The target, a phage tail terminator family protein from Fusobacterium: MKWIDIRNALNKIISEKLKVNPYSEDIDNIKKPCFYIDLIGYKKEFNSEHRELKTIDIDVIYYPKTNGKLTNAEILENLENLDNALEIEGRKVLQVLDRFLTLRNTDIKIVDRVGHYVFSLSLYDLYGKTVDYELIKDLKLRF

The starting design, a 66-residue minibinder: GRRYEEALDRLLLYVERIGSPNLTPEEAEAAMRRASEELDADPDAVVIIPLRALDGTSRRATVTRN

The site has two parts. The target's C-terminal stretch, roughly Tyr133 to Phe143, lies along the binder's first helix and pairs with its second strand. Beside it, the target's body offers the hydrophobic Ile88, Phe100 and Tyr124 among charged residues such as Arg51, Asp98 and Arg99.

Every structure and outcome here is computed, and none comes from an experiment. Each round mutates the working design, the best binder so far. Mutated residues always belong to the binder, and the partners they touch to the target.

## Round 1: L13W + E27D

In the first helix, Leu13 rests against the target's Arg99 and Val131, while Glu27 in the second has no steady partner. Does binding rise after L13W + E27D?

Yes, predicted binding rises sharply, and both mutations are kept. Trp13 lies against Tyr133, Glu134 and Leu135, while Asp27 stays out of the interface. The broad indole ring probably explains the gain by covering more of the target's C-terminal stretch.

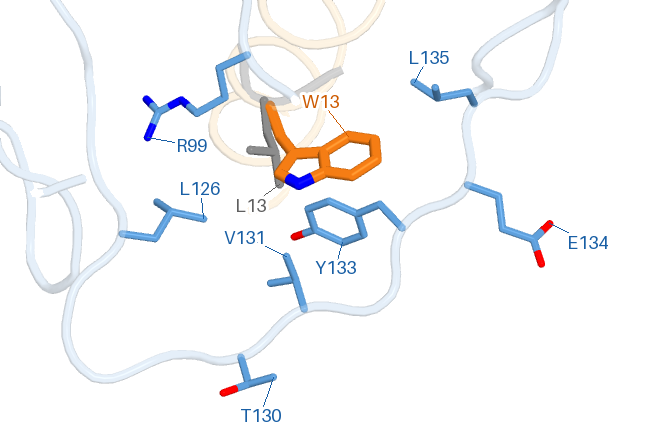
L13W, with the old side chain gray, the new one orange and target residues blue, including Arg99, Val131, Tyr133, Glu134 and Leu135. Only one of the repeated predictions is pictured each time, with dashes for its possible hydrogen bonds; the description keeps to bonds found in a majority of the models.

## Round 2: L54D + R59F

Loop residue Leu54 touches Ile88, Glu89 and Phe100. Arg59, in the second strand, contacts Lys137 and hydrogen-bonds to the Leu135 backbone. Is it true that L54D + R59F binds more poorly?

Yes, it is predicted to bind far more poorly and is dropped. No reliable bound structure emerges. Aspartate may be unwelcome on a hydrophobic patch beside Glu89, though losing Arg59 could also matter.

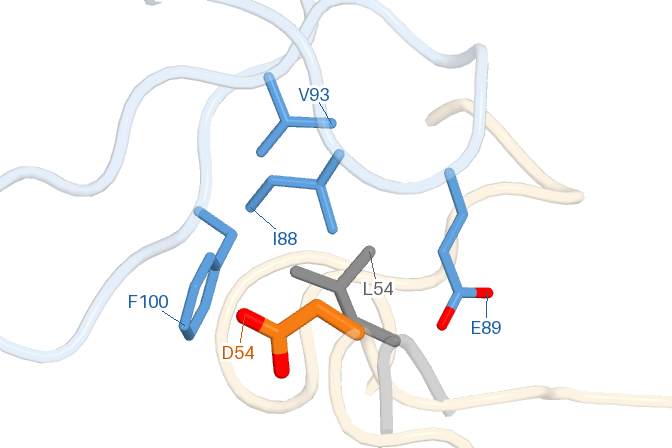
L54D beside target residues Ile88, Glu89, Val93 and Phe100.

## Round 3: E5Y + R60E

Glu5 forms a salt bridge with the target's Arg51. Arg60 forms another with Asp138 and pairs with the backbones of Lys137 and Leu139. What does E5Y + R60E do to binding?

It weakens predicted binding, so the working design stands. Both salt bridges vanish, along with the backbone bond to Lys137 and the bond from the binder's Thr62 to Asp138. Poorer charge matching is the likely cause.

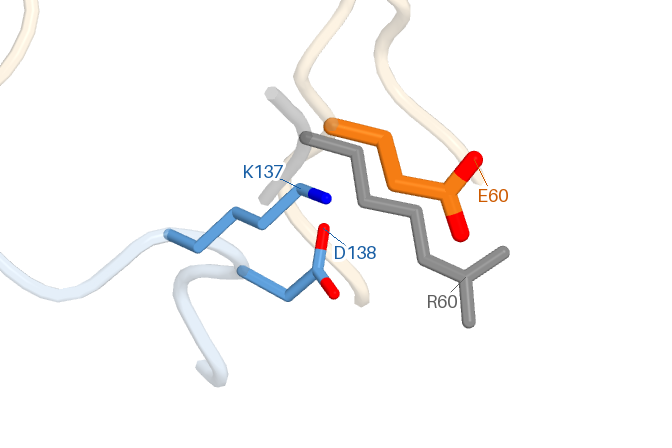
R60E near the target's Lys137 and Asp138.

## Round 4: Y14H + N66L

Tyr14, in the first helix, touches Leu135, Ile136 and Leu139 and hydrogen-bonds to the Ile136 backbone. The terminal Asn66 only grazes Arg142. Does Y14H + N66L make the association less stable?

No, the modelled association becomes more stable, and both mutations carry forward. His14 bonds to the backbones of both Glu134 and Ile136. Leu66 lies against Arg142 and Phe143, extending the backbone pairing with the latter. Either could help secure the target's tail.

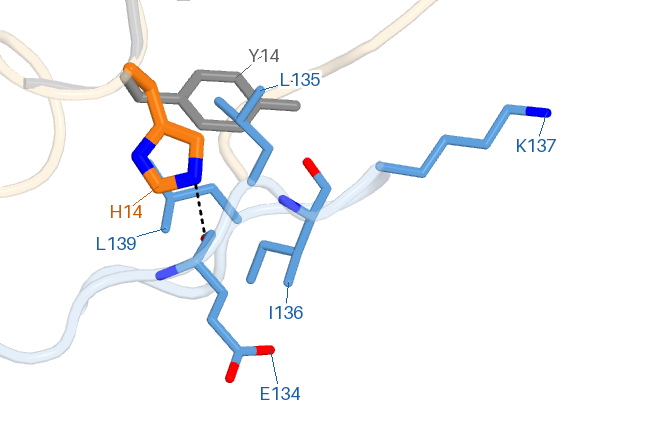
Y14H among the target's Glu134, Leu135, Ile136 and Leu139.

## Round 5: Y4V + R17H

At opposite ends of the first helix, Tyr4 touches Phe143, and Arg17 forms a salt bridge with Asp98 while sitting near the like-charged Arg99. Is binding gained or reduced with Y4V + R17H?

Greatly reduced, in the prediction, and neither mutation is kept. Val4 still reaches Phe143, and His17 touches Asp98, Arg99 and Leu135 but makes no salt bridge. That loss, or valine's smaller surface, may be responsible.

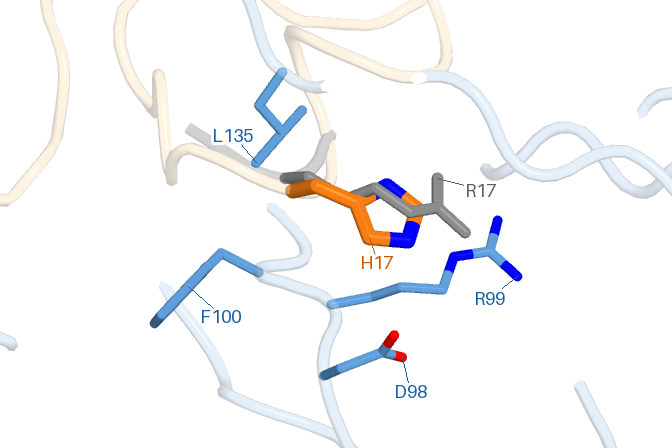
R17H with target residues Asp98, Arg99, Phe100 and Leu135.

## Round 6: L54R + L66R

Leu54 sits against Ile88, Glu89 and Phe100, and Leu66 against Arg142 and Phe143. Does binding rise after L54R + L66R?

No, predicted binding stays about flat, and the leucines remain. Arg54 keeps the hydrophobic contacts and adds a salt bridge with Glu89, while Arg66 loses Phe143 and only brushes Arg142. A gain and a loss may cancel, or both may be small.

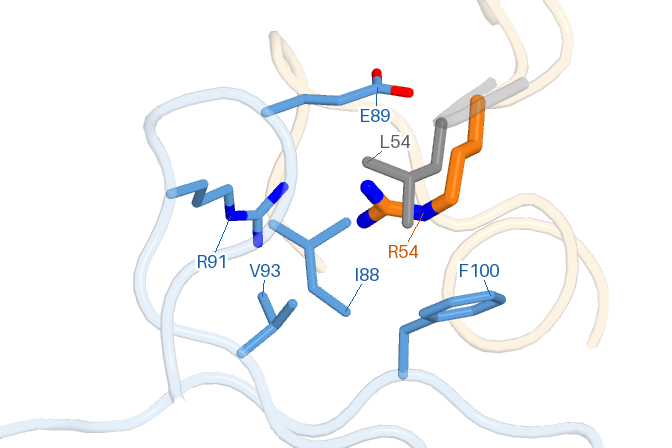
L54R beside the target's Ile88, Glu89, Arg91 and Phe100.

## Round 7: W13I + G19Y

Trp13 covers Tyr133, Glu134 and Leu135, while loop residue Gly19 hardly reaches Phe100. Would a colleague be justified in expecting poorer binding from W13I + G19Y?

Yes, computed binding is much poorer, and the pair is discarded. Ile13 touches Leu126 and Tyr133 but misses Glu134 and Leu135. Tyr19 finds Arg91, Val93 and Phe100. Those additions seem not to compensate for the lost ring, and replacing a loop glycine may carry its own cost.

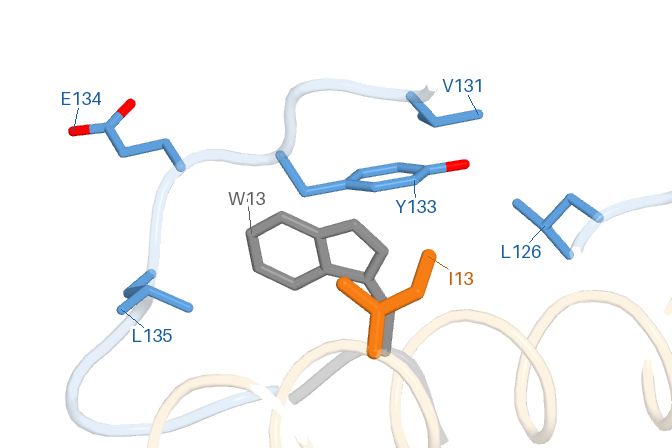
W13I with the target's Leu126, Tyr133, Glu134 and Leu135.

## Round 8: Y4L + L8Y

Early in the first helix, Tyr4 leans on the target's Phe143 and Leu8 on its Arg51. What does Y4L + L8Y do to binding?

It weakens modelled binding and is set aside. Leu4 still meets Phe143, but Tyr8 scarcely touches Arg51, and the binder's Arg65 loses its hydrogen bond to the Phe143 backbone. Looser packing at either site could explain the decline.

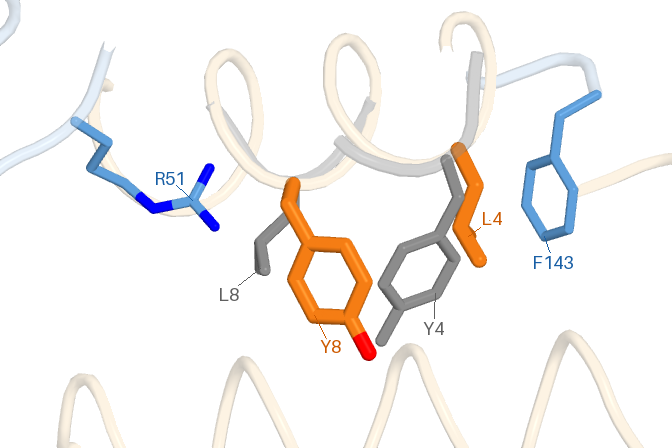
Y4L + L8Y with target residues Arg51 and Phe143.

## Round 9: H14F + L66N

His14 hydrogen-bonds to the backbones of Glu134 and Ile136, and Leu66 pairs with that of Phe143. Does H14F + L66N make the association less stable?

Yes, the predicted association is less stable, so neither mutation stays. Phe14 contacts Leu135, Ile136 and Leu139, but its ring cannot make histidine's hydrogen bonds. Asn66 bonds to Arg142 and lets go of Phe143. The lost bonds to the target's backbone plausibly matter, though the two positions cannot be separated.

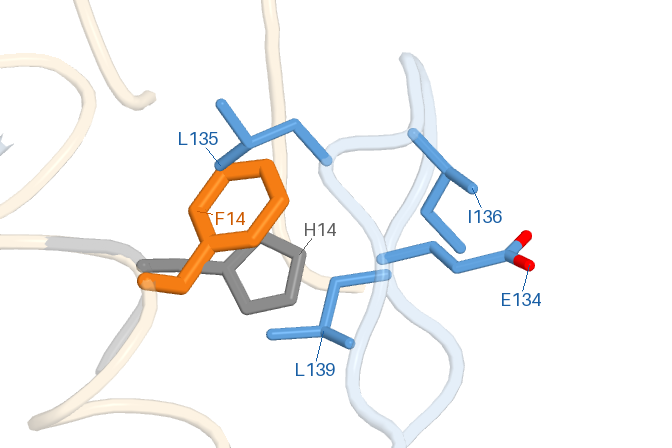
H14F among the target's Glu134, Leu135, Ile136 and Leu139.

## Round 10: D9V + A61F

Asp9, in the first helix, forms salt bridges with the target's Arg51 and Lys129 and touches Leu126. Strand residue Ala61 meets Leu139. Is binding gained or reduced with D9V + A61F?

Predicted binding is sharply reduced, and the variant is dropped. The binder cannot be placed with confidence, so any explanation is tentative: valine removes a well-matched charge, and phenylalanine may crowd the paired strands.

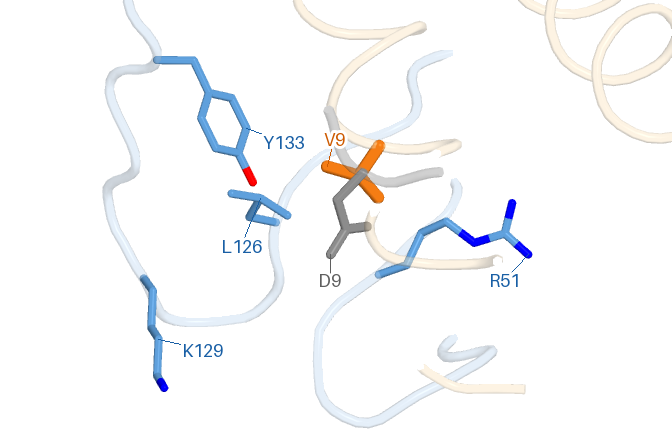
D9V near target residues Arg51, Leu126, Lys129 and Tyr133.

## Round 11: R3T + W13M

Arg3 rests on Phe143, and Trp13 spans Tyr133 to Leu135. Does binding rise after R3T + W13M?

No, computed binding falls steeply, and the working design is unchanged. Thr3 only skims Phe143, while Met13 touches Leu126 and Tyr133 but not Glu134 or Leu135. The resemblance to isoleucine suggests that position 13 needs a broad ring, although each substitution comes with a second mutation.

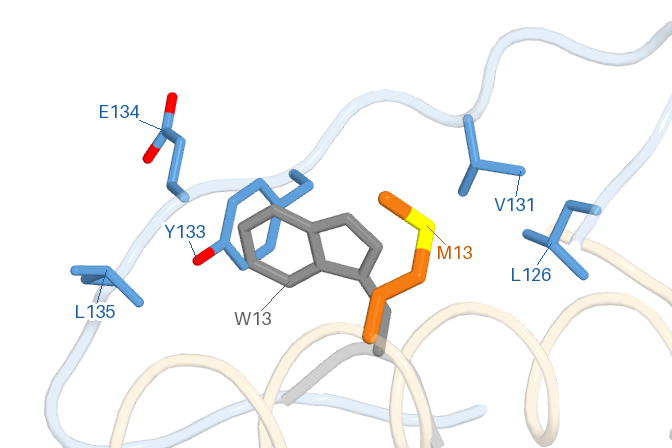
W13M beside the target's Leu126, Tyr133, Glu134 and Leu135.

## Round 12: A7F + H14V

Ala7 touches Leu141, while His14 contacts Leu135 and Leu139 and bonds to the nearby target backbone. Is it fair to suspect that A7F + H14V binds more poorly?

Yes, it is predicted to bind far more poorly and is not kept. Phe7 still touches Leu141, but Val14 retains only Leu135, and the binder's Asp9 loses its salt bridge with Lys129. The missing histidine bonds are a likely cause, perhaps compounded by bulk at position 7.

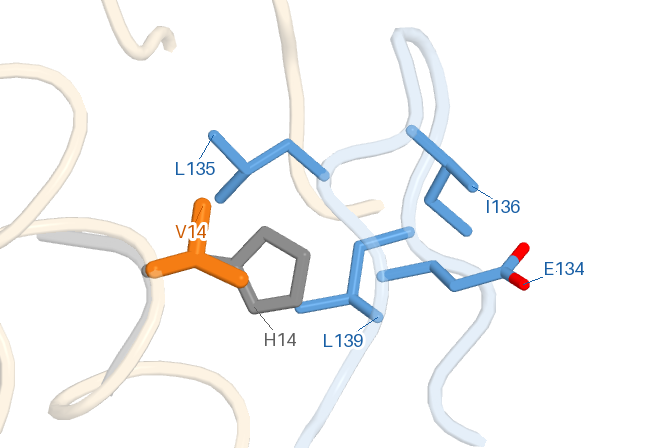
H14V with target residues Glu134, Leu135, Ile136 and Leu139.

## Round 13: T62M + T64F

In the second strand, Thr62 and Thr64 pair with the backbone of Leu139, Leu141 and Phe143, and Thr62 also hydrogen-bonds to Asp138. What does T62M + T64F do to binding?

It greatly weakens predicted binding, so the threonines stay. There is no trustworthy bound arrangement to inspect. Threonine's branched side chain favors strands and carries a hydroxyl, so these replacements may undermine the pairing.

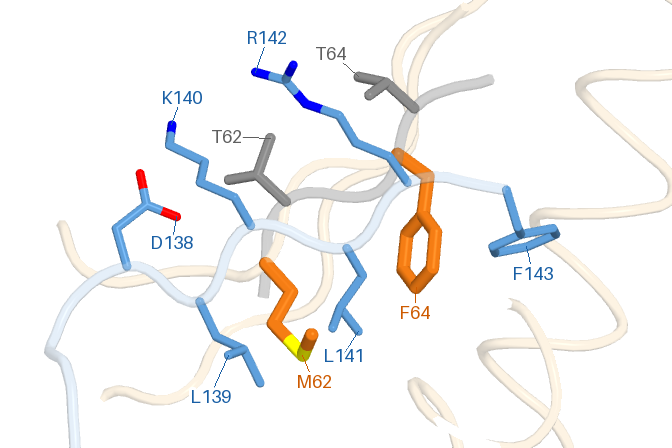
T62M + T64F laid onto the working design's pose, alongside target residues Asp138 to Phe143.

## Round 14: R10M + V63F

Helix residue Arg10 touches Tyr133 and Leu141 and bonds to the Lys140 backbone. Strand residue Val63 meets Leu141 and Phe143. Does R10M + V63F make the association less stable?

No, modelled stability is about the same, and the working design is retained. Met10 and Phe63 keep the same packing partners, although the bond to Lys140 goes. Nonpolar contact may be most of what these positions supply.

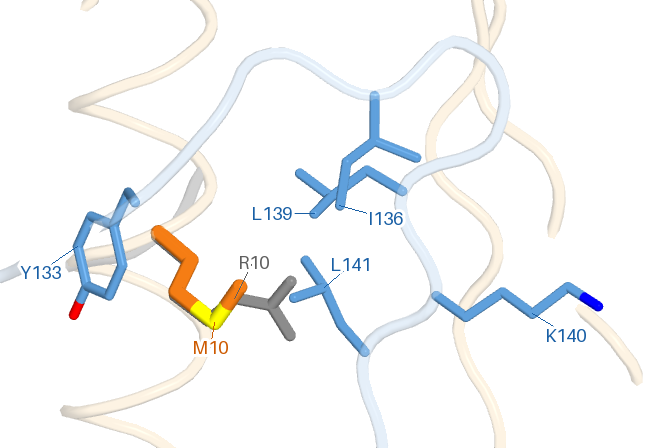
R10M near the target's Tyr133, Lys140 and Leu141.

## Round 15: E5V + E16Q

Glu5 forms a salt bridge with the target's Arg51. Glu16, further along the helix, forms one with Arg99 and bonds to the backbones of Phe100 and Tyr124. Is binding gained or reduced with E5V + E16Q?

Reduced, by prediction, so both glutamates remain. Val5 merely brushes the target's Ser48 and Arg51, and Gln16 keeps the hydrogen bonds without the salt bridge. Losing one or both charge pairs probably accounts for the drop.

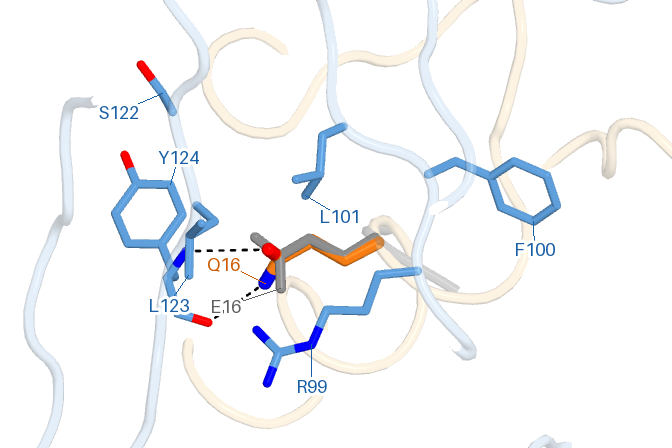
E16Q among the target's Arg99, Phe100, Leu123 and Tyr124.

## Round 16: P25G + L54I

Pro25, in the second helix, rests on Tyr124, and Leu54 on Ile88, Glu89 and Phe100. Does binding rise after P25G + L54I?

Yes, predicted binding rises, and both mutations are adopted. Gly25 has little contact with Tyr124, but the binder's Glu29 now lies against it, and its Glu16 settles against Arg99. Ile54 keeps leucine's partners. A small repositioning may help, though the contacts do not clearly explain the gain.

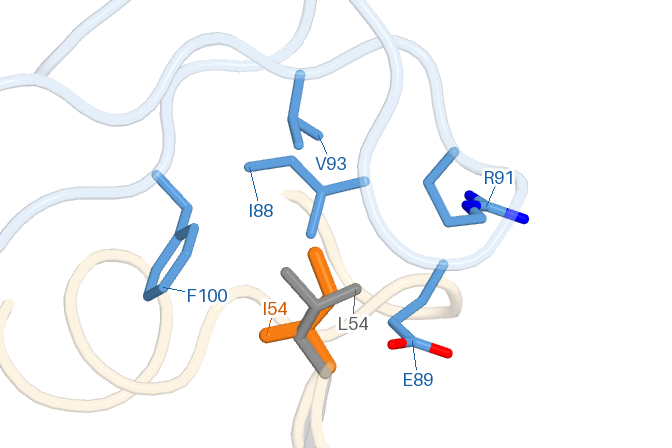
L54I beside target residues Ile88, Glu89, Val93 and Phe100.

## Round 17: L11E + L39K

Leu11, in the first helix, lightly touches Leu139 and Leu141, and Leu39, in the second, just reaches Phe143. Is it true that L11E + L39K binds more poorly?

Yes, computed binding is far poorer, and both leucines stay. No dependable pose results. Such light contacts hardly explain so large a loss, so the new charges may instead disturb the binder's own hydrophobic packing.

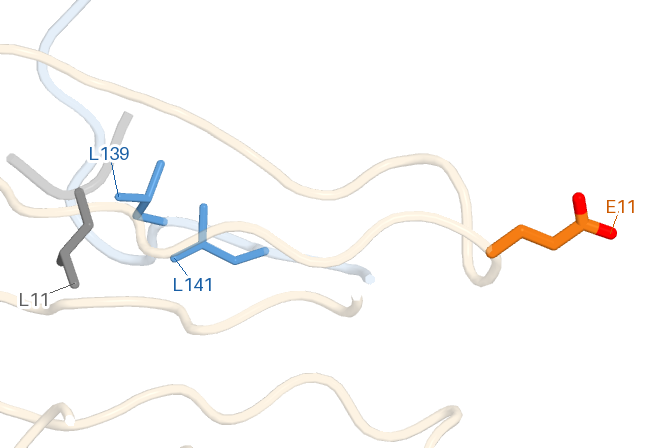
L11E laid onto the working design's pose, near the target's Leu139 and Leu141.

## The final design

The best design carries L13W + Y14H + P25G + E27D + L54I + N66L. Its interface is modelled with confidence, and it is predicted to bind far better than the starting design.

Its sequence: GRRYEEALDRLLWHVERIGSPNLTGEDAEAAMRRASEELDADPDAVVIIPLRAIDGTSRRATVTRL

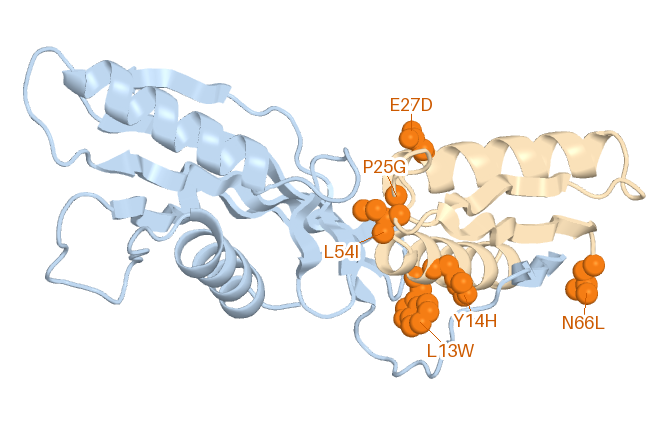
The whole final complex, with the target pale blue, the binder pale orange and side chains that differ from the start as orange spheres.

## What this target wants

The predictions favor a binder that holds the target's C-terminal stretch between a helix and a strand. Binder positions 60, 62, 64 and 66 supply the backbone pairing, with arginine at 60 to meet Asp138, threonines at 62 and 64, and leucine at 66. On the helix, they favor a broad tryptophan ring at 13 and a hydrogen-bonding histidine at 14. Binder positions 3, 4, 7, 10, 32 and 63 provide nonpolar surface for the target's Leu141 and Phe143, with some latitude at 10 and 63.

Against the target's body, the predictions favor matched charges: acids at binder positions 5 and 9 for Arg51, an acid at 16 for Arg99, and arginine at 17 for Asp98. Position 54 suits a side chain with enough hydrocarbon to cover the target's Ile88 and Phe100.

They disfavor removing those salt bridges, shrinking Trp13, making position 14 nonpolar, putting aspartate at 54, adding bulk at 61, 62 or 64, and replacing the leucines at 11 and 39 with charged residues. Because the mutations come in pairs, each single-position preference remains an inference.